Fitting a nanobody to a DUF1508 protein

The site on this target, a DUF1508 domain-containing protein from Zunongwangia, mixes hydrophobic and charged side chains across its strands and loops. A binder has to cover the greasy surface while giving a partner to any polar group it shields from water.

Target sequence: MYFKIYKESVGVFRFEFETVHGSFLFKGIGAFRSVDHCMKGITYFKSQSMYDSFFSRETDSGDNPYFLLVDQAGKRLGISDIYSSFTLMEQDINDLKNQIYAAPVEVILE

Starting nanobody: QVQLQESGGGLVQAGGSLRLSCAASGRTSSLGAMGWFRQAPGKEREFVAAVFWLGGFTYYADSVKGRFTISRDNAKNTVFLQMNSLKPEDTAVYYCAGRPPGIRGLEPESYAYWGKGTQVTVSS

Every structure and binding effect described here is computed, not measured. Residues are numbered sequentially along each chain, without an antibody scheme. All mutations are in the binder, and each mutant is built on and compared with the running best, initially the starting nanobody.

What does Y59N do? Tyr59, in CDR2, hydrogen-bonds to target Glu16 and Lys27 and lies against Phe24 and Lys27.

Prediction: Computed affinity falls, and no reliable binding pose emerges. Asparagine can form hydrogen bonds, but probably lacks the reach and packing surface of tyrosine.

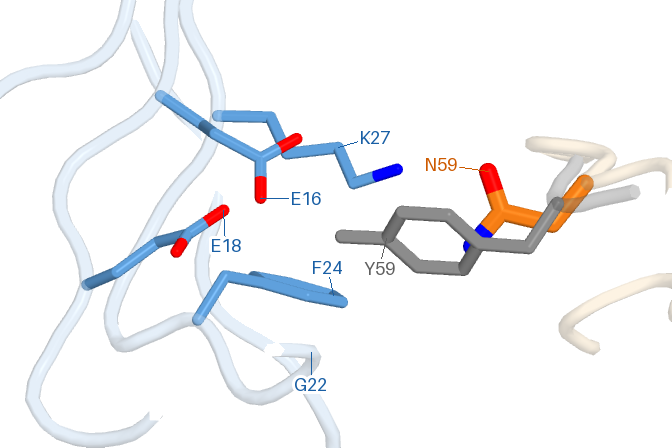
Y59N near target Glu16, Phe24 and Lys27, with the old side chain gray, the new one orange and target residues blue. Throughout, dashed lines are the polar contacts of just the one model drawn; a bond that most other predictions lack is treated as absent in the text.

How does F52N/P101L fare? Phe52 in CDR2 rests against target Phe24 and Asp81, and Pro101 in CDR3 against target Asn64 and Ile82.

Prediction: This mutant is expected to be a weaker binder, with uncertain placement. Lost hydrophobic contact or a looser CDR3 could be responsible.

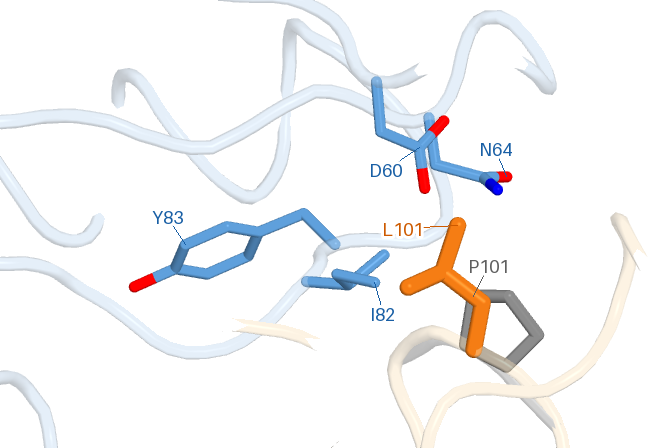
P101L, overlaid on the earlier pose, near target Asn64 and Ile82.

What follows from S29F/L54K/F57R? Ser29 in CDR1 grazes target Asn64. In CDR2, Leu54 contacts target Tyr66, Ile79, Asp81 and Ile82, while Phe57 meets target Lys27 and Ile79.

Prediction: Modelled affinity decreases, and the pose is unresolved. Two new positive charges may be ill suited to a largely hydrophobic patch beside a lysine.

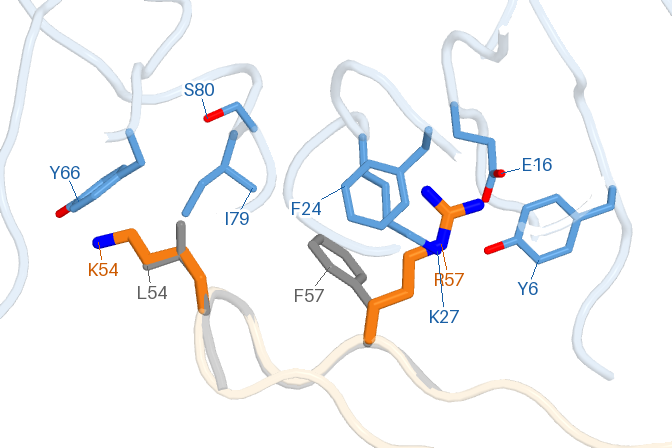
L54K/F57R, overlaid on the earlier pose, near target Lys27, Tyr66 and Ile79.

What about F57V alone, which replaces the ring lying against target Lys27 and Ile79?

Prediction: The mutation is predicted to destabilize the complex, leaving no dependable pose. Valine is still hydrophobic, so size and shape seem to matter here.

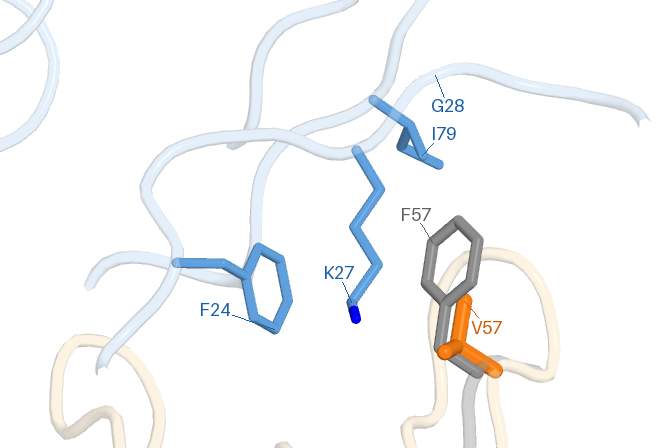
F57V near target Lys27 and Ile79.

How does L54I/Y59N compare? It reshapes the leucine beside target Tyr66 and Ile82 and removes the tyrosine bonded to target Glu16 and Lys27.

Prediction: Expected affinity falls, and the contacts are uncertain. Y59N is unfavorable alone, so this says little about isoleucine at position 54.

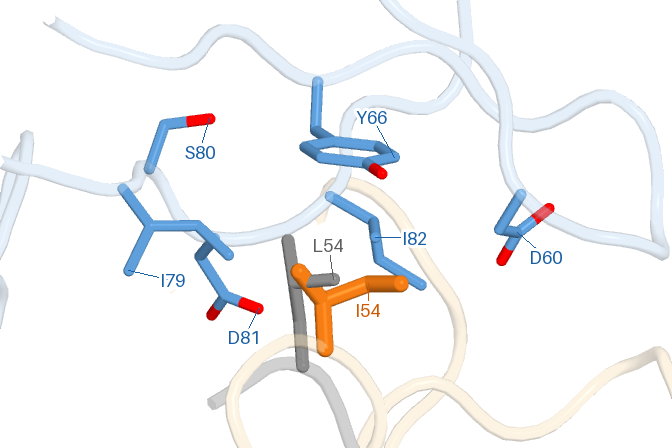
L54I near target Tyr66, Ile79 and Ile82.

What happens with S29F/F52S/G102S? Ser29 brushes target Asn64, Phe52 covers target Phe24 and Asp81, and Gly102 in CDR3 shares a backbone-to-backbone hydrogen bond with target Ile82.

Prediction: A weaker binder is expected, with no settled pose. Serine may disturb the backbone shape that glycine allows, though either other mutation could contribute.

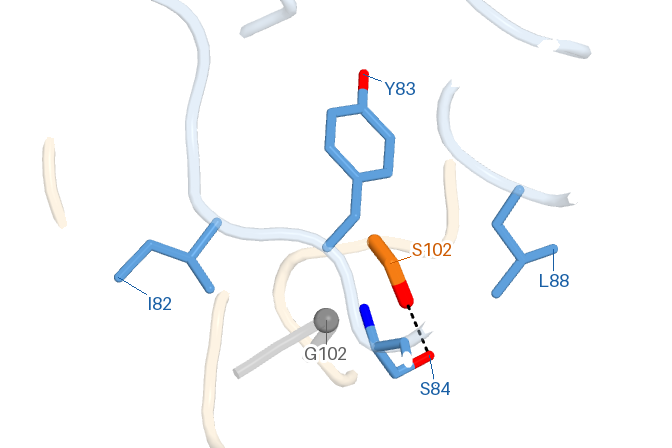
G102S near target Ile82, Tyr83 and Ser84.

What does L31Y do? Leu31, in CDR1, has no persistent contact with the target.

Prediction: Computed affinity rises, and this mutant becomes the running best. Tyr31 only grazes target Ile82, while binder Leu54 loses its packing against target Ile79 and Asp81. These contacts do not explain the gain.

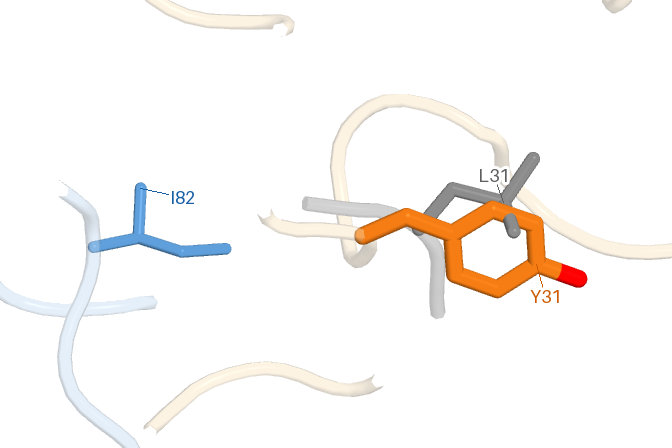
L31Y near target Ile82.

How does Y31S/Y59R fare? Tyr31 brushes target Ile82, and Tyr59 now lies along target Lys27 and hydrogen-bonds to it.

Prediction: Modelled affinity falls sharply, without a trustworthy pose. Arginine may be repelled by that lysine, and the benefit of Tyr31 is presumably lost too.

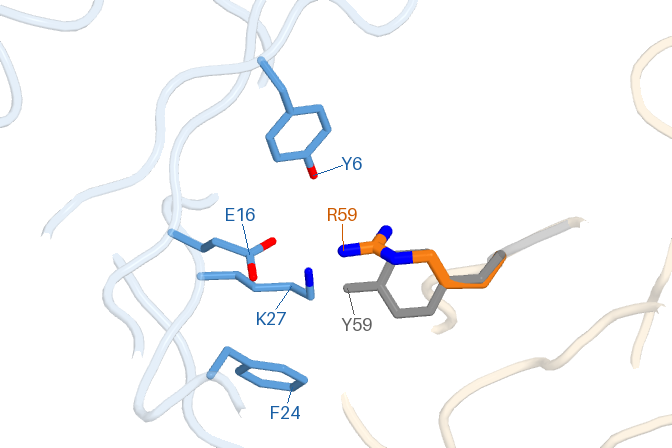
Y59R, overlaid on the earlier pose, near target Glu16 and Lys27.

What is the effect of R99H/R104K? Both CDR3 arginines form salt bridges with target Asp81. Arg104 also presses against target Ser23 and Asp81 and hydrogen-bonds to the Ile82 backbone.

Prediction: The pair is predicted to destabilize the complex greatly, and the new contacts cannot be assigned. Histidine is mostly neutral, and lysine keeps the charge without arginine's spread of hydrogen-bond donors, so the network around the aspartate probably suffers.

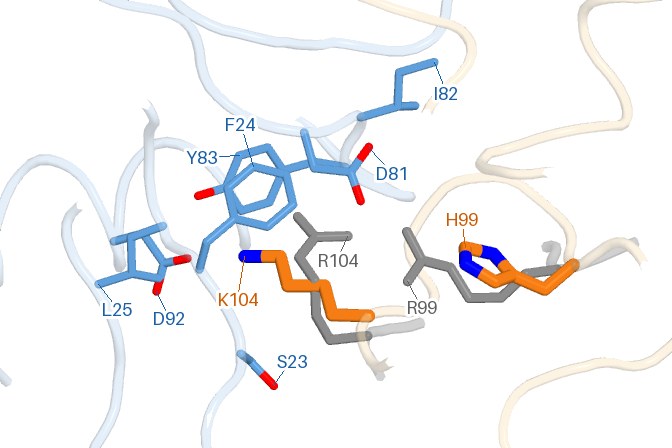
R99H/R104K near target Ser23, Asp81 and Ile82.

What about G32R/G102S/R104Y? Gly32 in CDR1 lightly touches target Asp81 and Ile82, Gly102 bonds to that isoleucine's backbone, and Arg104 engages both residues.

Prediction: A much weaker binder is expected, with no clear docking position. Losing a salt bridge is a plausible cause, as is crowding where the glycines sit.

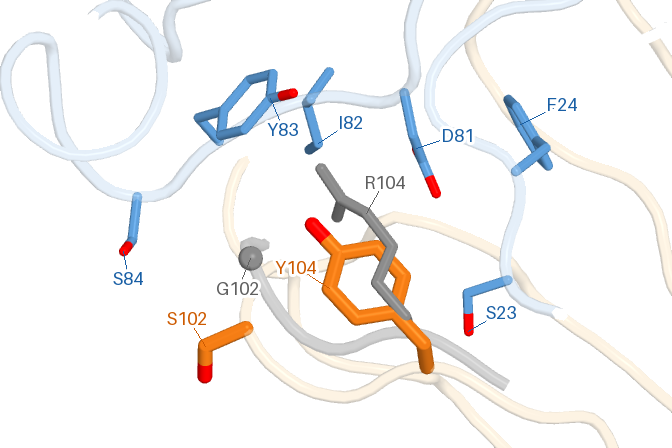
G102S/R104Y, overlaid on the earlier pose, near target Asp81 and Ile82.

What does S29G/G32S do in CDR1? Ser29 skims target Asp60, Ser61, Gly62 and Asn64, while Gly32 makes faint contact with target Asp81 and Ile82.

Prediction: Computed affinity increases greatly, and both mutations join L31Y in the running best. The Gly29 backbone hydrogen-bonds to target Asn64, Ser32 settles against target Ile82, and Leu54 regains target Ile79. Glycine may let the loop adjust while serine fills a small gap, but their contributions cannot be separated.

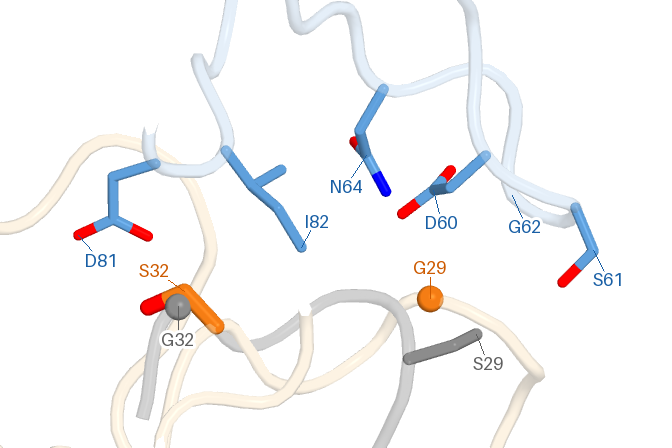
S29G/G32S near target Asn64, Asp81 and Ile82.

How does F57K/R99I/G102S compare? Phe57 rests on target Lys27 and Ile79, Arg99 pairs with target Asp81, and Gly102 bonds to the backbone of target Ile82.

Prediction: Expected affinity decreases steeply, and no convincing pose remains. Isoleucine cannot form the salt bridge and the new lysine may face a like charge, so several causes are possible.

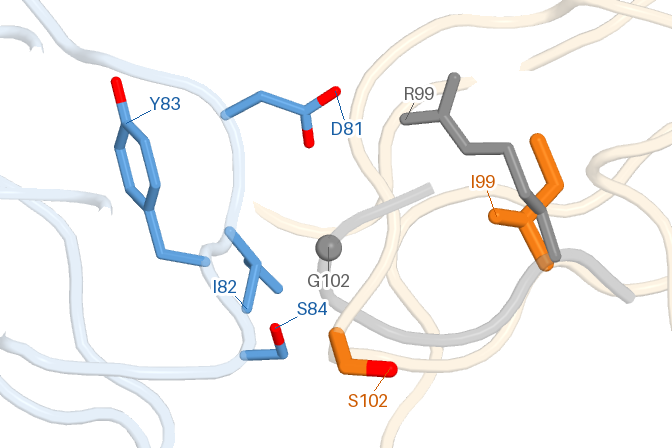
R99I/G102S, overlaid on the earlier pose, near target Asp81 and Ile82.

What follows from F52L/F57Y/I103V? Phe52 contacts target Phe24 and Asp81, Phe57 contacts target Lys27 and Ile79, and Ile103 in CDR3 just reaches target Asp81.

Prediction: This mutant is expected to be a stronger binder, and all three mutations enter the running best. Leu52 keeps only target Phe24, Tyr57 keeps only target Lys27, and Val103 still grazes target Asp81. Preserving hydrophobic or aromatic character may make the changes tolerable, but the contacts leave the improvement unexplained.

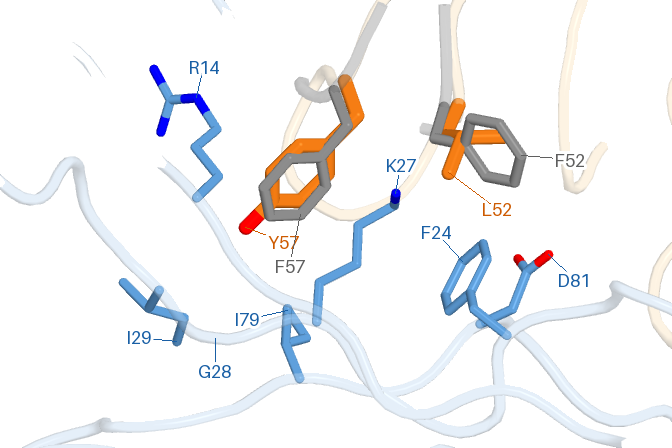
F52L/F57Y near target Phe24, Lys27 and Ile79.

What happens with Y57R/R104G? Tyr57 lies along target Lys27, while Arg104 holds target Asp81 and the Ile82 backbone.

Prediction: Modelled affinity falls by a wide margin, and the binder's placement is uncertain. Glycine cannot replace arginine's side-chain bonds, and a positive charge at position 57 probably suits the neighboring lysine poorly.

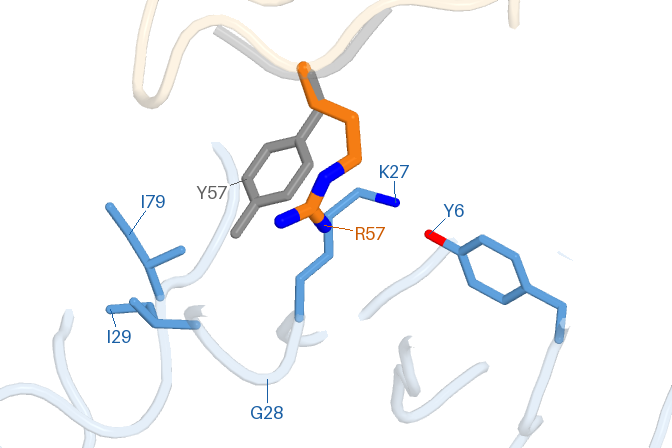
Y57R, overlaid on the earlier pose, near target Lys27 and Ile79.

How does T28S/P101L/V103R fare? Thr28 in CDR1 brushes target Ser61 and Gly62, Pro101 sits against target Asn64 and Ile82, and Val103 skims target Asp81.

Prediction: The combination is predicted to destabilize the complex severely, with no reliable pose. Both mutants containing P101L fare poorly, which suggests a role for proline's rigidity, although neither isolates it.

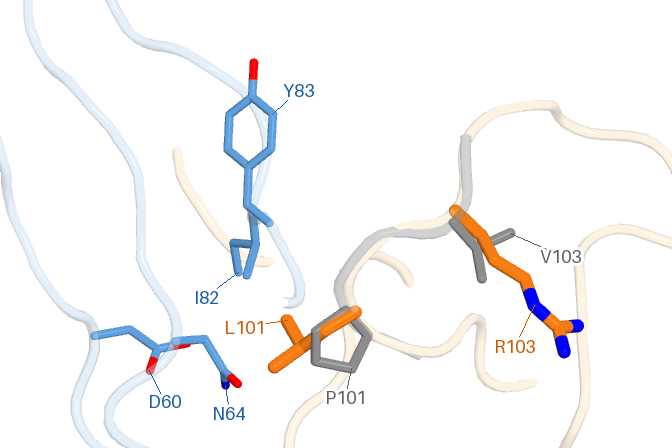
P101L/V103R, overlaid on the earlier pose, near target Asn64 and Ile82.

What does L54K do alone? Leu54 nestles among target Tyr66, Ile79 and Ile82.

Prediction: Computed affinity decreases sharply, and the interface is left undefined. The likely reason is the cost of drawing a charged group out of water into a hydrophobic patch.

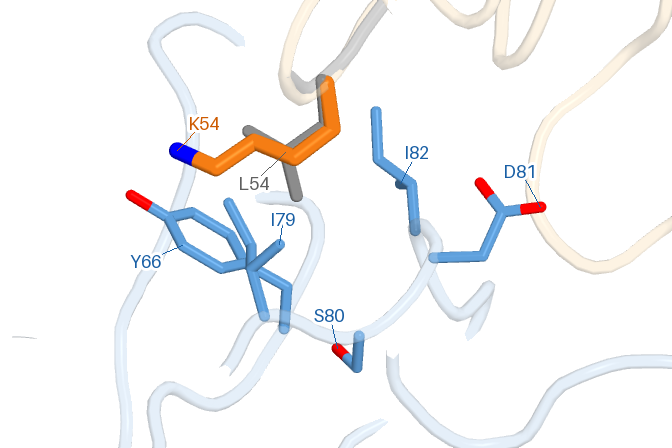
L54K, overlaid on the earlier pose, near target Tyr66, Ile79 and Ile82.

What is the effect of Y57D/P101E? Tyr57 leans on target Lys27, and Pro101 on target Asn64 and Ile82.

Prediction: A far weaker binder is expected, with no well-defined pose. Any attraction between aspartate and the lysine apparently fails to offset replacing two packing rings with charged side chains.

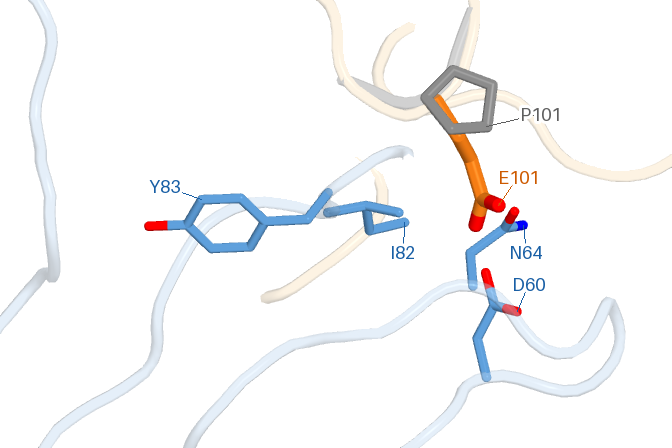
P101E, overlaid on the earlier pose, near target Asp60, Asn64 and Ile82.

The best design overall carries S29G/L31Y/G32S/F52L/F57Y/I103V. Its predicted affinity is far higher than that of the starting nanobody, and its interface is modelled with confidence.

Final sequence: QVQLQESGGGLVQAGGSLRLSCAASGRTGSYSAMGWFRQAPGKEREFVAAVLWLGGYTYYADSVKGRFTISRDNAKNTVFLQMNSLKPEDTAVYYCAGRPPGVRGLEPESYAYWGKGTQVTVSS

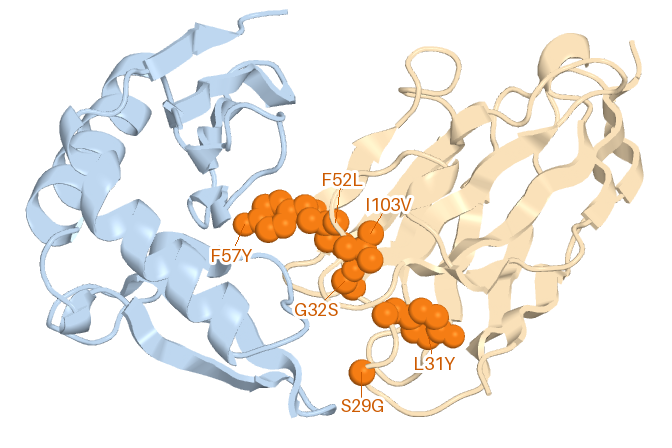
The whole final complex, with the target pale blue, the binder pale orange and side chains that differ from the start as orange spheres.

For this target, the predictions favor a CDR3 that engages target Asp81 and Ile82. Binder Arg99 and Arg104 supply the salt bridges, Gly102 a backbone hydrogen bond, and Pro101 compact packing, though these positions are only changed in combination. In CDR2, they favor leucine at 54 against the hydrophobic patch, a hydrophobic residue at 52 against target Phe24, and aromatic rings at 57 and 59 beside target Lys27, with Tyr59 providing a hydrogen bond. In CDR1, they favor tyrosine at 31 and the small pair Gly29 and Ser32.

The predictions argue most directly against lysine at 54 and against trading the rings at 57 and 59 for short side chains. With less certainty about individual causes, they also disfavor a charge at 57, a small polar residue at 52, and replacing Arg99, Pro101, Gly102 or Arg104 in the binder.